The target, a bacterial DUF2442 domain-containing protein: MLERLKYLPKIIDAKYIGNFTIEVEFDNGERKRINCRKYLKGKIFEELKDEEKFKEFFIDGYTVCWPNGADIAPETLYLEGENH

The starting binder, a 126-residue nanobody: QVQLVESGGGLVQAGGSLRLSCAASGRTHNIHTMGWYRQAPGKQRELVAAIDAMGRTNYGDFVKGRFTISRGNAKNTVYLQMNSLSVEDTAVYYCAASEYALTPERLRDPASWDYWGQGTQVTVSS

Co-folded model of the target and the binder:
Amino acid sequence: MLERLKYLPKIIDAKYIGNFTIEVEFDNGERKRINCRKYLKGKIFEELKDEEKFKEFFIDGYTVCWPNGADIAPETLYLEGENH
Amino acid sequence: QVQLVESGGGLVQAGGSLRLSCAASGRTHNIHTMGWYRQAPGKQRELVAAIDAMGRTNYGDFVKGRFTISRGNAKNTVYLQMNSLSVEDTAVYYCAASEYALTPERLRDPASWDYWGQGTQVTVSS
């Protein structure tokens, strides 16, 4: 018997809720909140420390992306997110 | 907690143009996505156009380049420029807003939108 495949997280919507925290819904129906401050390290993420720039995210490839090319892996958001 | 007010609807001859406007008021700081839906008699609401916080746009398939959505500098106002109108464009046009960044599939689901205007009638005469 094949071992059951793990859920492969896909994000279908995301909302800014303040303090560099986003709430996301995954295509399995789960909602999670993630404080993203710890991800704002390194060259590509430096400009996202500006809250107005951080709020300019969108969903592409089923994950959260920013216009400058930054993204956060959907598995990271799923595993580190707090259920809501 | 957010109110949307449409304007600019009316009667226009086929081949003509109209520009719709929608202004958001209230707790607007968390609005991410704004857009337009339409509903003709006996039909379901359908996406016309959406624009997100970065200005990325998405259009319903029937638009075929005839309509353009844009967003004002303060991001609380959205416009729909409608060109080359035909009788089939006759409908009530609704402004909608969401606090969410949405995938293209979720943009087309009316349940994904948090706020709705009362609608403005567009009538295209032949």
């Amino acid at each position: 018997m094949l071992e059951r495949l793990k859920y492969l997280p896909k994000i279908i919507d995301a909302k800014y809720i303040g303090n560099f925290t986003i709430e996301v819904e995954f295509d399995n129906g789960e909602r999670k909140r993630i404080n993203c401050r710890k991800y704002l390290k390194g060259k590509i993420f430096e400009e996202l420390k500006d809250e107005e720039k951080f709020k300019e995210f969108f969903i592409d490839g089923y994950t959260v992306c920013w216009p400058n090319g930054a993204d956060i892996a959907p598995e990271t958001l799923y595993l580190e997110g707090e259920n809501h | 907690q957010v109110q949307l007010v449409e304007s600019g609807g009316g009667l226009v001859q086929a081949g003509g143009s109209l520009r719709l406007s929608c202004a958001a008021s209230g707790r607007t700081h968390n609005i991410h996505t704004m857009g337009w839906y339409r509903q003709a008699p006996g039909k379901q609401r359908e996406l016309v156009a959406a624009i997100d916080a970065m200005g990325r746009t998405n259009y319903g398939d029937f638009v075929k380049g005839r309509f353009t959505i844009s967003r004002g500098n303060a991001k609380n106002t959205v416009y729909l420029q409608m060109n080359s109108l035909s009788v089939e464009d006759t409908a009530v046009y609704y402004c909608a807003a969401s606090e969410y960044a949405l995938t293209p599939e979720r943009l087309r689901d009316p349940a994904s939108w948090d706020y709705w205007g009362q609608g403005t009638q567009v009538t295209v005469s032949s």

The site centred on two stretches of the target, Ile11 to Tyr16 and Lys55 to Tyr62. They offered hydrophobic side chains (Ile12, Phe57, Phe58, Ile59) among charged ones (Asp13, Lys15, Lys55, Glu56 and nearby Glu25). Numbering is sequential along each chain and follows no antibody scheme.

Every structure and binding outcome here was computed, not measured. Each mutant was built on the best design so far, the incumbent, and its mutations were carried forward only if it ranked higher.

## Asn30Phe and Thr103Trp

I'd call Asn30Phe with Thr103Trp a predicted loser for binding. Binder Thr103 had rested against target Ile12 and Ile59, while Asn30 had no steady partner. The mutant could not be placed reliably. Tryptophan may have been too bulky, though either mutation could be responsible.

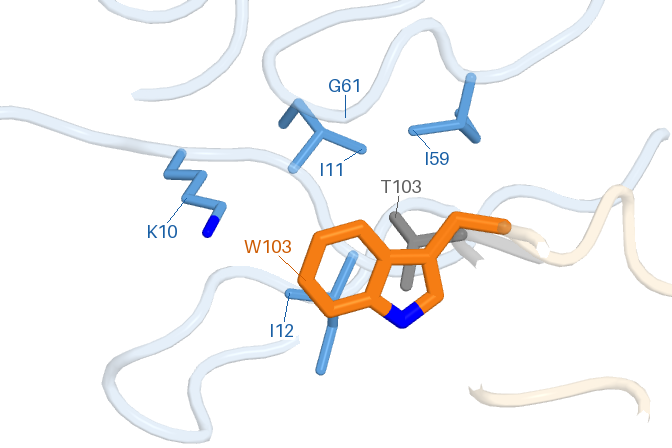
Thr103Trp near target Ile12 and Ile59, with the old side chain gray, the new one orange and target residues blue. These views use one predicted model apiece and draw its polar contacts as dashes; the text goes by what most predictions agree on, which may be fewer bonds.

## Glu99Gln and Ala101Leu

The predicted outcome for Glu99Gln with Ala101Leu was a large loss. Binder Glu99 had formed a salt bridge with target Lys15, and binder Ala101 had made a backbone hydrogen bond to target Ala14 while touching Phe57. No dependable pose emerged. Removing the charge and crowding a close backbone pairing were both plausible costs.

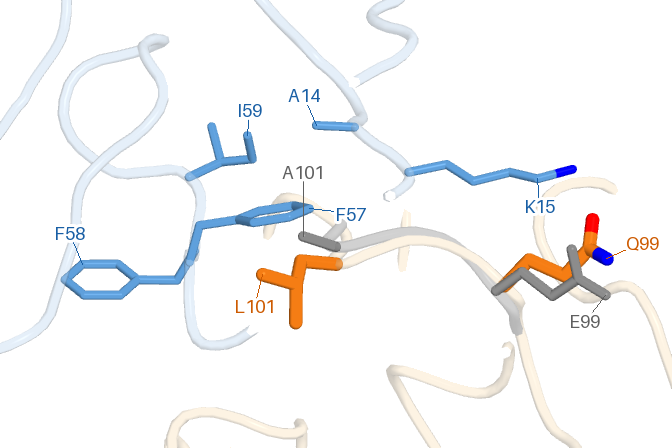
Glu99Gln and Ala101Leu laid onto the incumbent's pose, near target Ala14, Lys15 and Phe57.

## Arg56Glu and Ala101Asn

With Arg56Glu and Ala101Asn, the modelled binder fell far behind the incumbent. Its position on the target was uncertain. Binder Arg56 had lain against target Phe58, and glutamate generally suits an aromatic face less well. Asparagine at 101 added bulk and polarity beside target Phe57, another possible penalty.

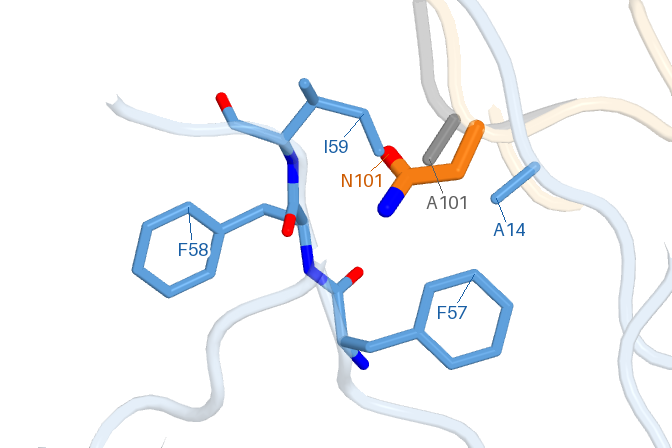
Ala101Asn laid onto the incumbent's pose, near target Ala14, Phe57, Phe58 and Ile59.

## Tyr100Arg and Thr103Met

The Tyr100Arg, Thr103Met mutant outperformed the incumbent in predicted binding. Binder Tyr100 had hydrogen-bonded to target Glu23 and Arg31. Arginine kept the packing along target Asp13 to Lys15 and formed salt bridges with Asp13 and Glu23. Binder Met103 retained target Ile12 and Ile59, reached Tyr62 and added a backbone hydrogen bond to Ile12. Either set of contacts could explain the gain, and both mutations were carried forward.

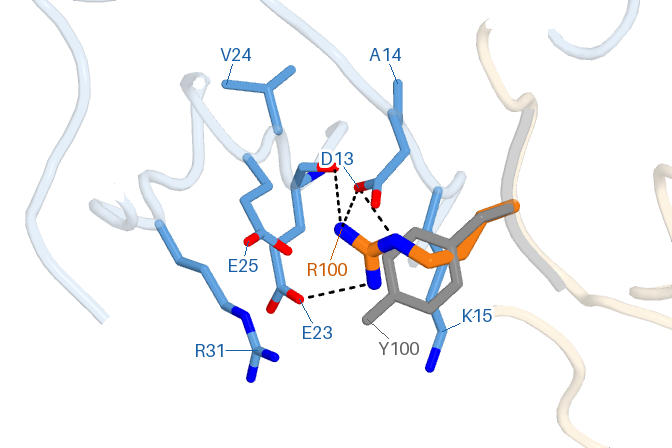
Tyr100Arg among target Asp13, Lys15, Glu23 and Arg31.

## Arg100Tyr and Arg106Phe

Arg100Tyr with Arg106Phe was predicted to reduce affinity sharply. Both binder arginines had paired with target Asp13, and without them no convincing complex formed. Since Tyr100 had been compatible with the starting interface, suspicion fell on losing Arg106, or on losing both charges together.

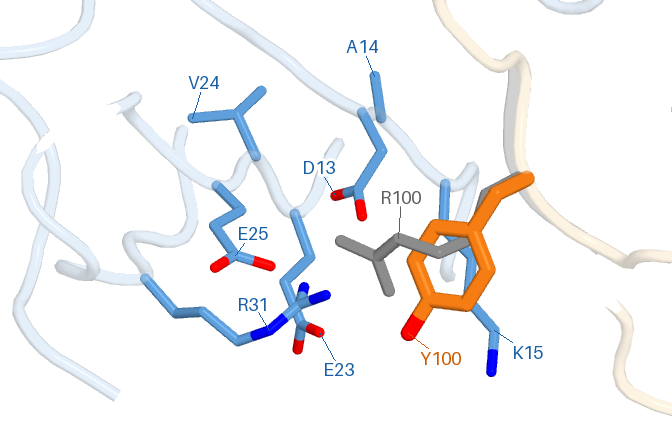
Arg100Tyr beside target Asp13, Lys15, Glu23 and Arg31.

## His32Phe and Arg106Ser

Were His32Phe and Arg106Ser adopted, the target would be expected to be held far more weakly. Binder His32 had hydrogen-bonded to the backbone of target Phe57, which a phenylalanine side chain cannot do. Serine would likely give up binder Arg106's contacts with target Ile12 and Asp13. Without a trustworthy pose, both explanations remained inferences.

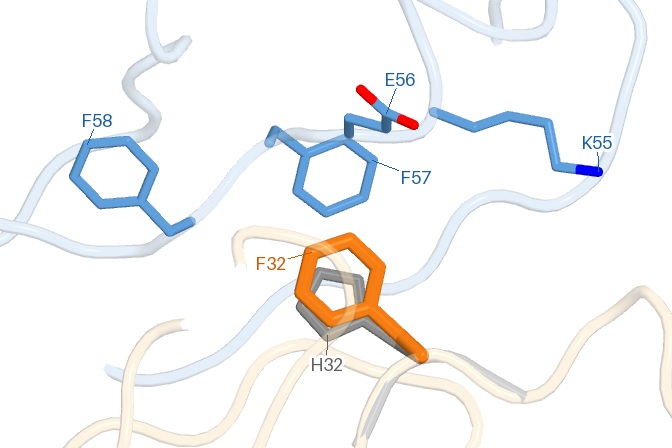
His32Phe laid onto the incumbent's pose, near target Lys55 to Phe58.

## His32Asn and Met103Thr

I'd call His32Asn with Met103Thr a predicted winner. The direct contacts did not explain why: binder Asn32 kept the bond to target Phe57's backbone, and threonine kept all of methionine's contacts. Elsewhere, binder Asn30 gained a hydrogen bond to target Lys55, binder Arg56 gained one to target Ile59's backbone, and binder Ala101 reached target Phe58. Binder Met54 lost touch with target Glu56 and Phe57. This mutant became the incumbent.

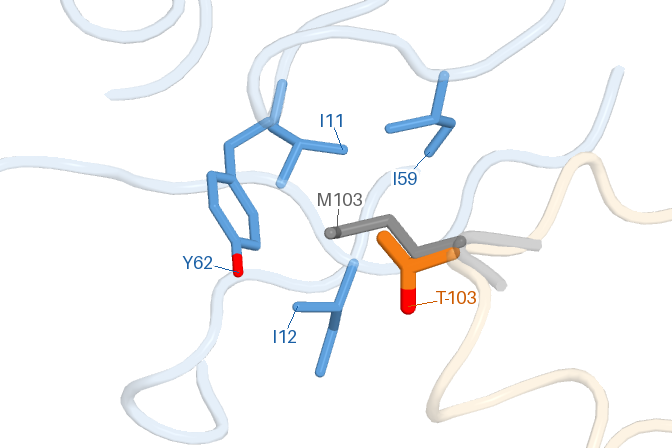
Met103Thr beside target Ile11, Ile12, Ile59 and Tyr62.

## Asn30Thr and Ala53Ser

Against the incumbent, the computed outcome for Asn30Thr with Ala53Ser was a large loss. Binder Thr30 lacked asparagine's hydrogen bond to target Lys55, and binder His29's backbone bond to that lysine also disappeared. Serine at 53 traded packing against target Glu56 for a bond to Phe57's backbone. Letting go of target Lys55 seemed a likely cost, though the serine could have contributed.

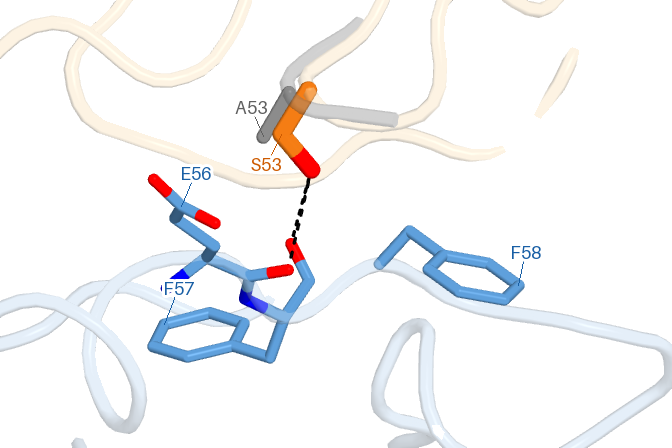
Ala53Ser next to target Glu56, Phe57 and Phe58.

## Arg56Lys and Glu99Tyr

Given Arg56Lys and Glu99Tyr, the binder was predicted to underperform badly. No reliable pose was found. Tyrosine could not reproduce binder Glu99's salt bridge with target Lys15. Lysine preserved the charge at 56, but perhaps not arginine's combined contacts with target Phe58, Ile59 and Asp60.

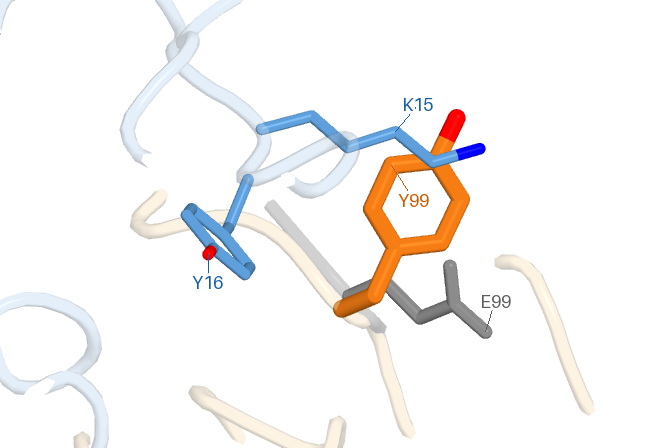
Glu99Tyr laid onto the incumbent's pose, near target Lys15 and Tyr16.

## Arg100Phe and Thr103Ile

Predicted binding for the Arg100Phe, Thr103Ile mutant roughly paralleled the incumbent's. Phenylalanine lay along target Asp13 to Lys15, giving up the Asp13 salt bridge but also removing a positive charge near target Lys15 and Arg31. Those effects may have cancelled. Isoleucine kept threonine's contacts, while binder Asn30 lost its bond to target Lys55. Neither mutation was kept.

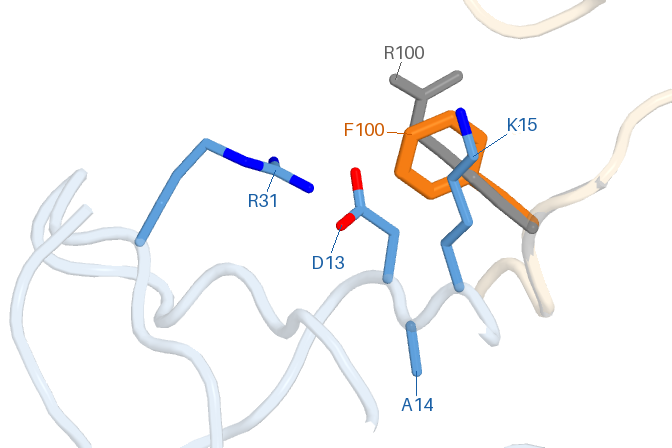
Arg100Phe beside target Asp13, Ala14, Lys15 and Arg31.

## Met54Ala and Arg108Val

Met54Ala with Arg108Val was predicted to leave affinity about the same. Alanine still touched target Phe58 and Pro67, suggesting that methionine's length was dispensable. Neither residue at binder position 108 made steady contact with the target. The incumbent stayed.

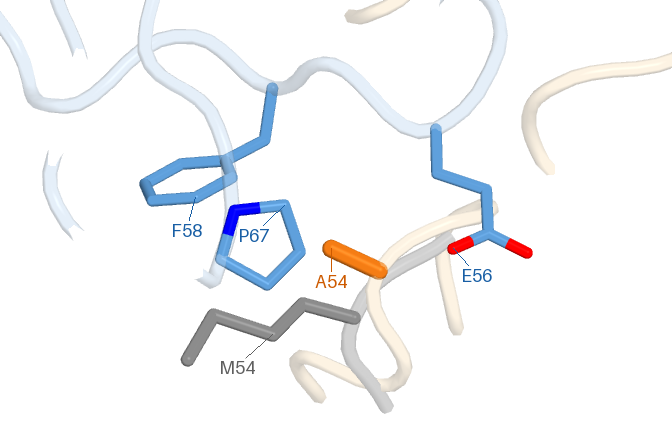
Met54Ala near target Glu56, Phe58 and Pro67.

## Asn32Gln and Arg56Pro

With Asn32Gln and Arg56Pro, the predicted hold on the target was far weaker. The mutant had no well-defined placement. Glutamine's extra carbon may have misaligned the hydrogen bond to target Phe57's backbone, while proline removed the side chain contacting target Phe58 to Asp60 and could have distorted the binder's CDR2 loop.

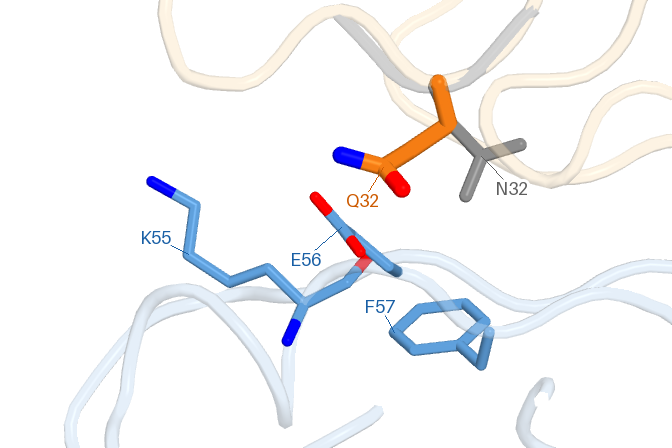
Asn32Gln laid onto the incumbent's pose, near target Lys55, Glu56 and Phe57.

## Leu102His and Arg106Tyr

I'd call Leu102His with Arg106Tyr a predicted loser by a wide margin. Histidine touched target Asp13 as leucine had. Tyrosine kept arginine's contact with target Ile12 but lost its salt bridges to Asp13 and Glu25. Because the packing survived, the missing charge was the likelier cause, although it was not tested alone.

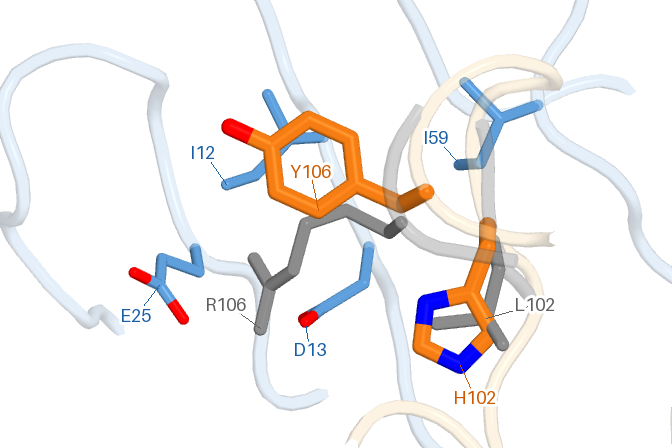
Leu102His and Arg106Tyr with target Ile12, Asp13, Glu25 and Ile59.

## His29Asp and Arg56Asn

The predicted outcome for His29Asp with Arg56Asn was a gain. Binder Asp29 kept its backbone hydrogen bond to target Lys55 and added a salt bridge to the same lysine. Binder Asn56 only grazed target Phe58, giving up arginine's bonds to Ile59 and Asp60. The new charge pair may have outweighed those losses, and both mutations were carried forward.

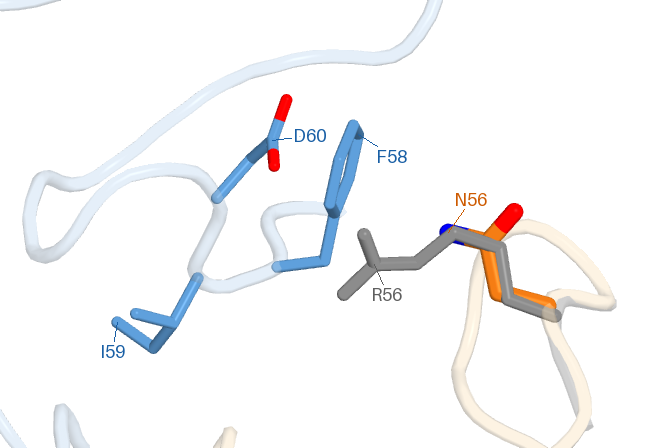
Arg56Asn near target Phe58, Ile59 and Asp60.

## Asn56Phe and Leu102Met

With Asn56Phe and Leu102Met, the modelled binder underperformed the incumbent. Phenylalanine restored packing against target Phe58, and methionine, like leucine, only brushed target Ile12, Asp13 and Ile59. These contacts did not account for the decline.

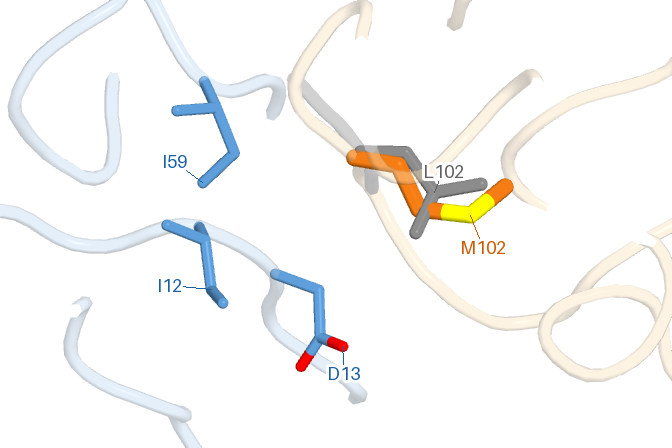
Leu102Met near target Ile12, Asp13 and Ile59.

## Glu99Arg and Arg100Lys

The Glu99Arg, Arg100Lys mutant fell far short of the incumbent in predicted binding. No credible pose emerged, but arginine at 99 would turn the attraction to target Lys15 into repulsion. That seemed more damaging than the charge-preserving swap at 100, where arginine had lain against target Asp13 and Lys15.

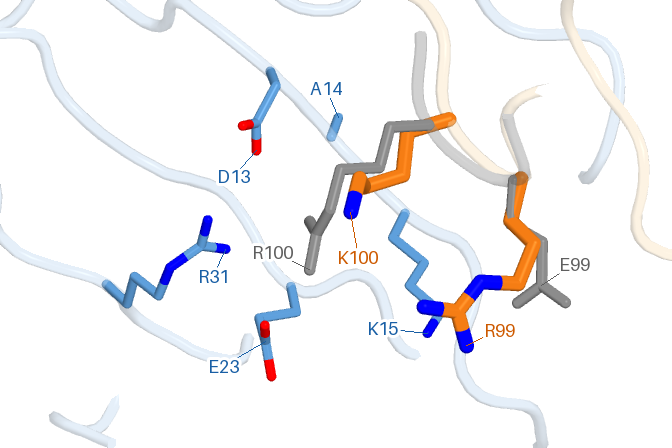
Glu99Arg and Arg100Lys laid onto the incumbent's pose, near target Asp13, Lys15, Glu23 and Arg31.

## Thr103Val

Thr103Val was predicted to enhance affinity. Valine kept the backbone hydrogen bond to target Ile12 and the packing against Ile12, Ile59 and Tyr62. It has nearly threonine's shape, with a methyl in place of the hydroxyl, which probably suited this hydrophobic patch better. The gain belonged to this mutation alone, and it was kept.

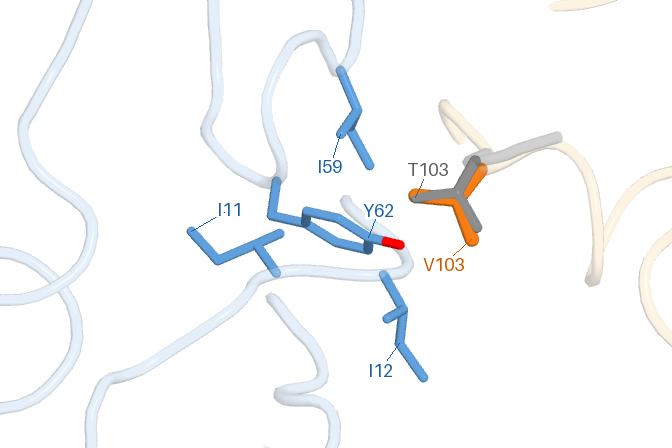
Thr103Val beside target Ile11, Ile12, Ile59 and Tyr62.

## What the predictions favored

The best design carried His29Asp, His32Asn, Arg56Asn, Tyr100Arg and Thr103Val. It ranked far above the start in predicted binding, with a confidently modelled interface.

Its sequence: QVQLVESGGGLVQAGGSLRLSCAASGRTDNINTMGWYRQAPGKQRELVAAIDAMGNTNYGDFVKGRFTISRGNAKNTVYLQMNSLSVEDTAVYYCAASERALVPERLRDPASWDYWGQGTQVTVSS

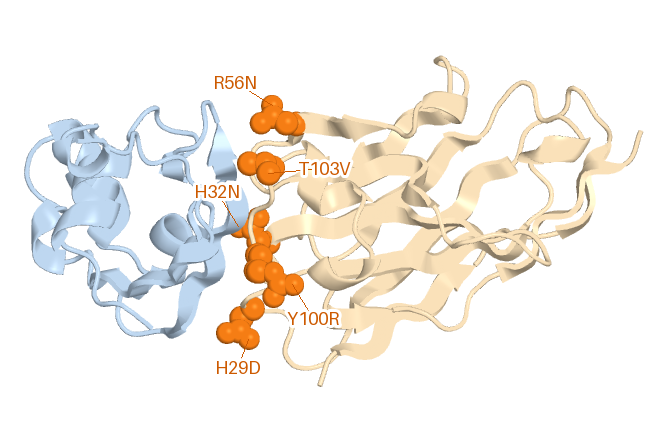
The whole final complex, with the target pale blue, the binder pale orange and side chains that differ from the start as orange spheres.

In CDR3, the predictions favored backbone pairing flanked by complementary charges. Binder Ala101 and Val103 hydrogen-bonded to target Ala14 and Ile12, binder Glu99 paired with target Lys15, and binder Arg106 with target Asp13 and Glu25. Every mutant altering 99, 101 or 106 fared far worse, though each carried a second mutation. Position 100 appeared more tolerant, accommodating arginine or an aromatic ring.

Along the other stretch, they favored an acid at binder position 29 and asparagine at 30 for target Lys55, plus a compact hydrogen-bond donor at 32 for target Phe57's backbone. Binder framework Lys75 paired with target Glu56 but was never varied. Long side chains at binder positions 54 and 56 seemed optional.

For a new binder, the predictions argued against enlarging 101, putting tryptophan at 103 or removing the charges at 99 and 106. They favored an acid at 99, alanine at 101, a compact hydrophobic side chain at 103 and arginine at 106.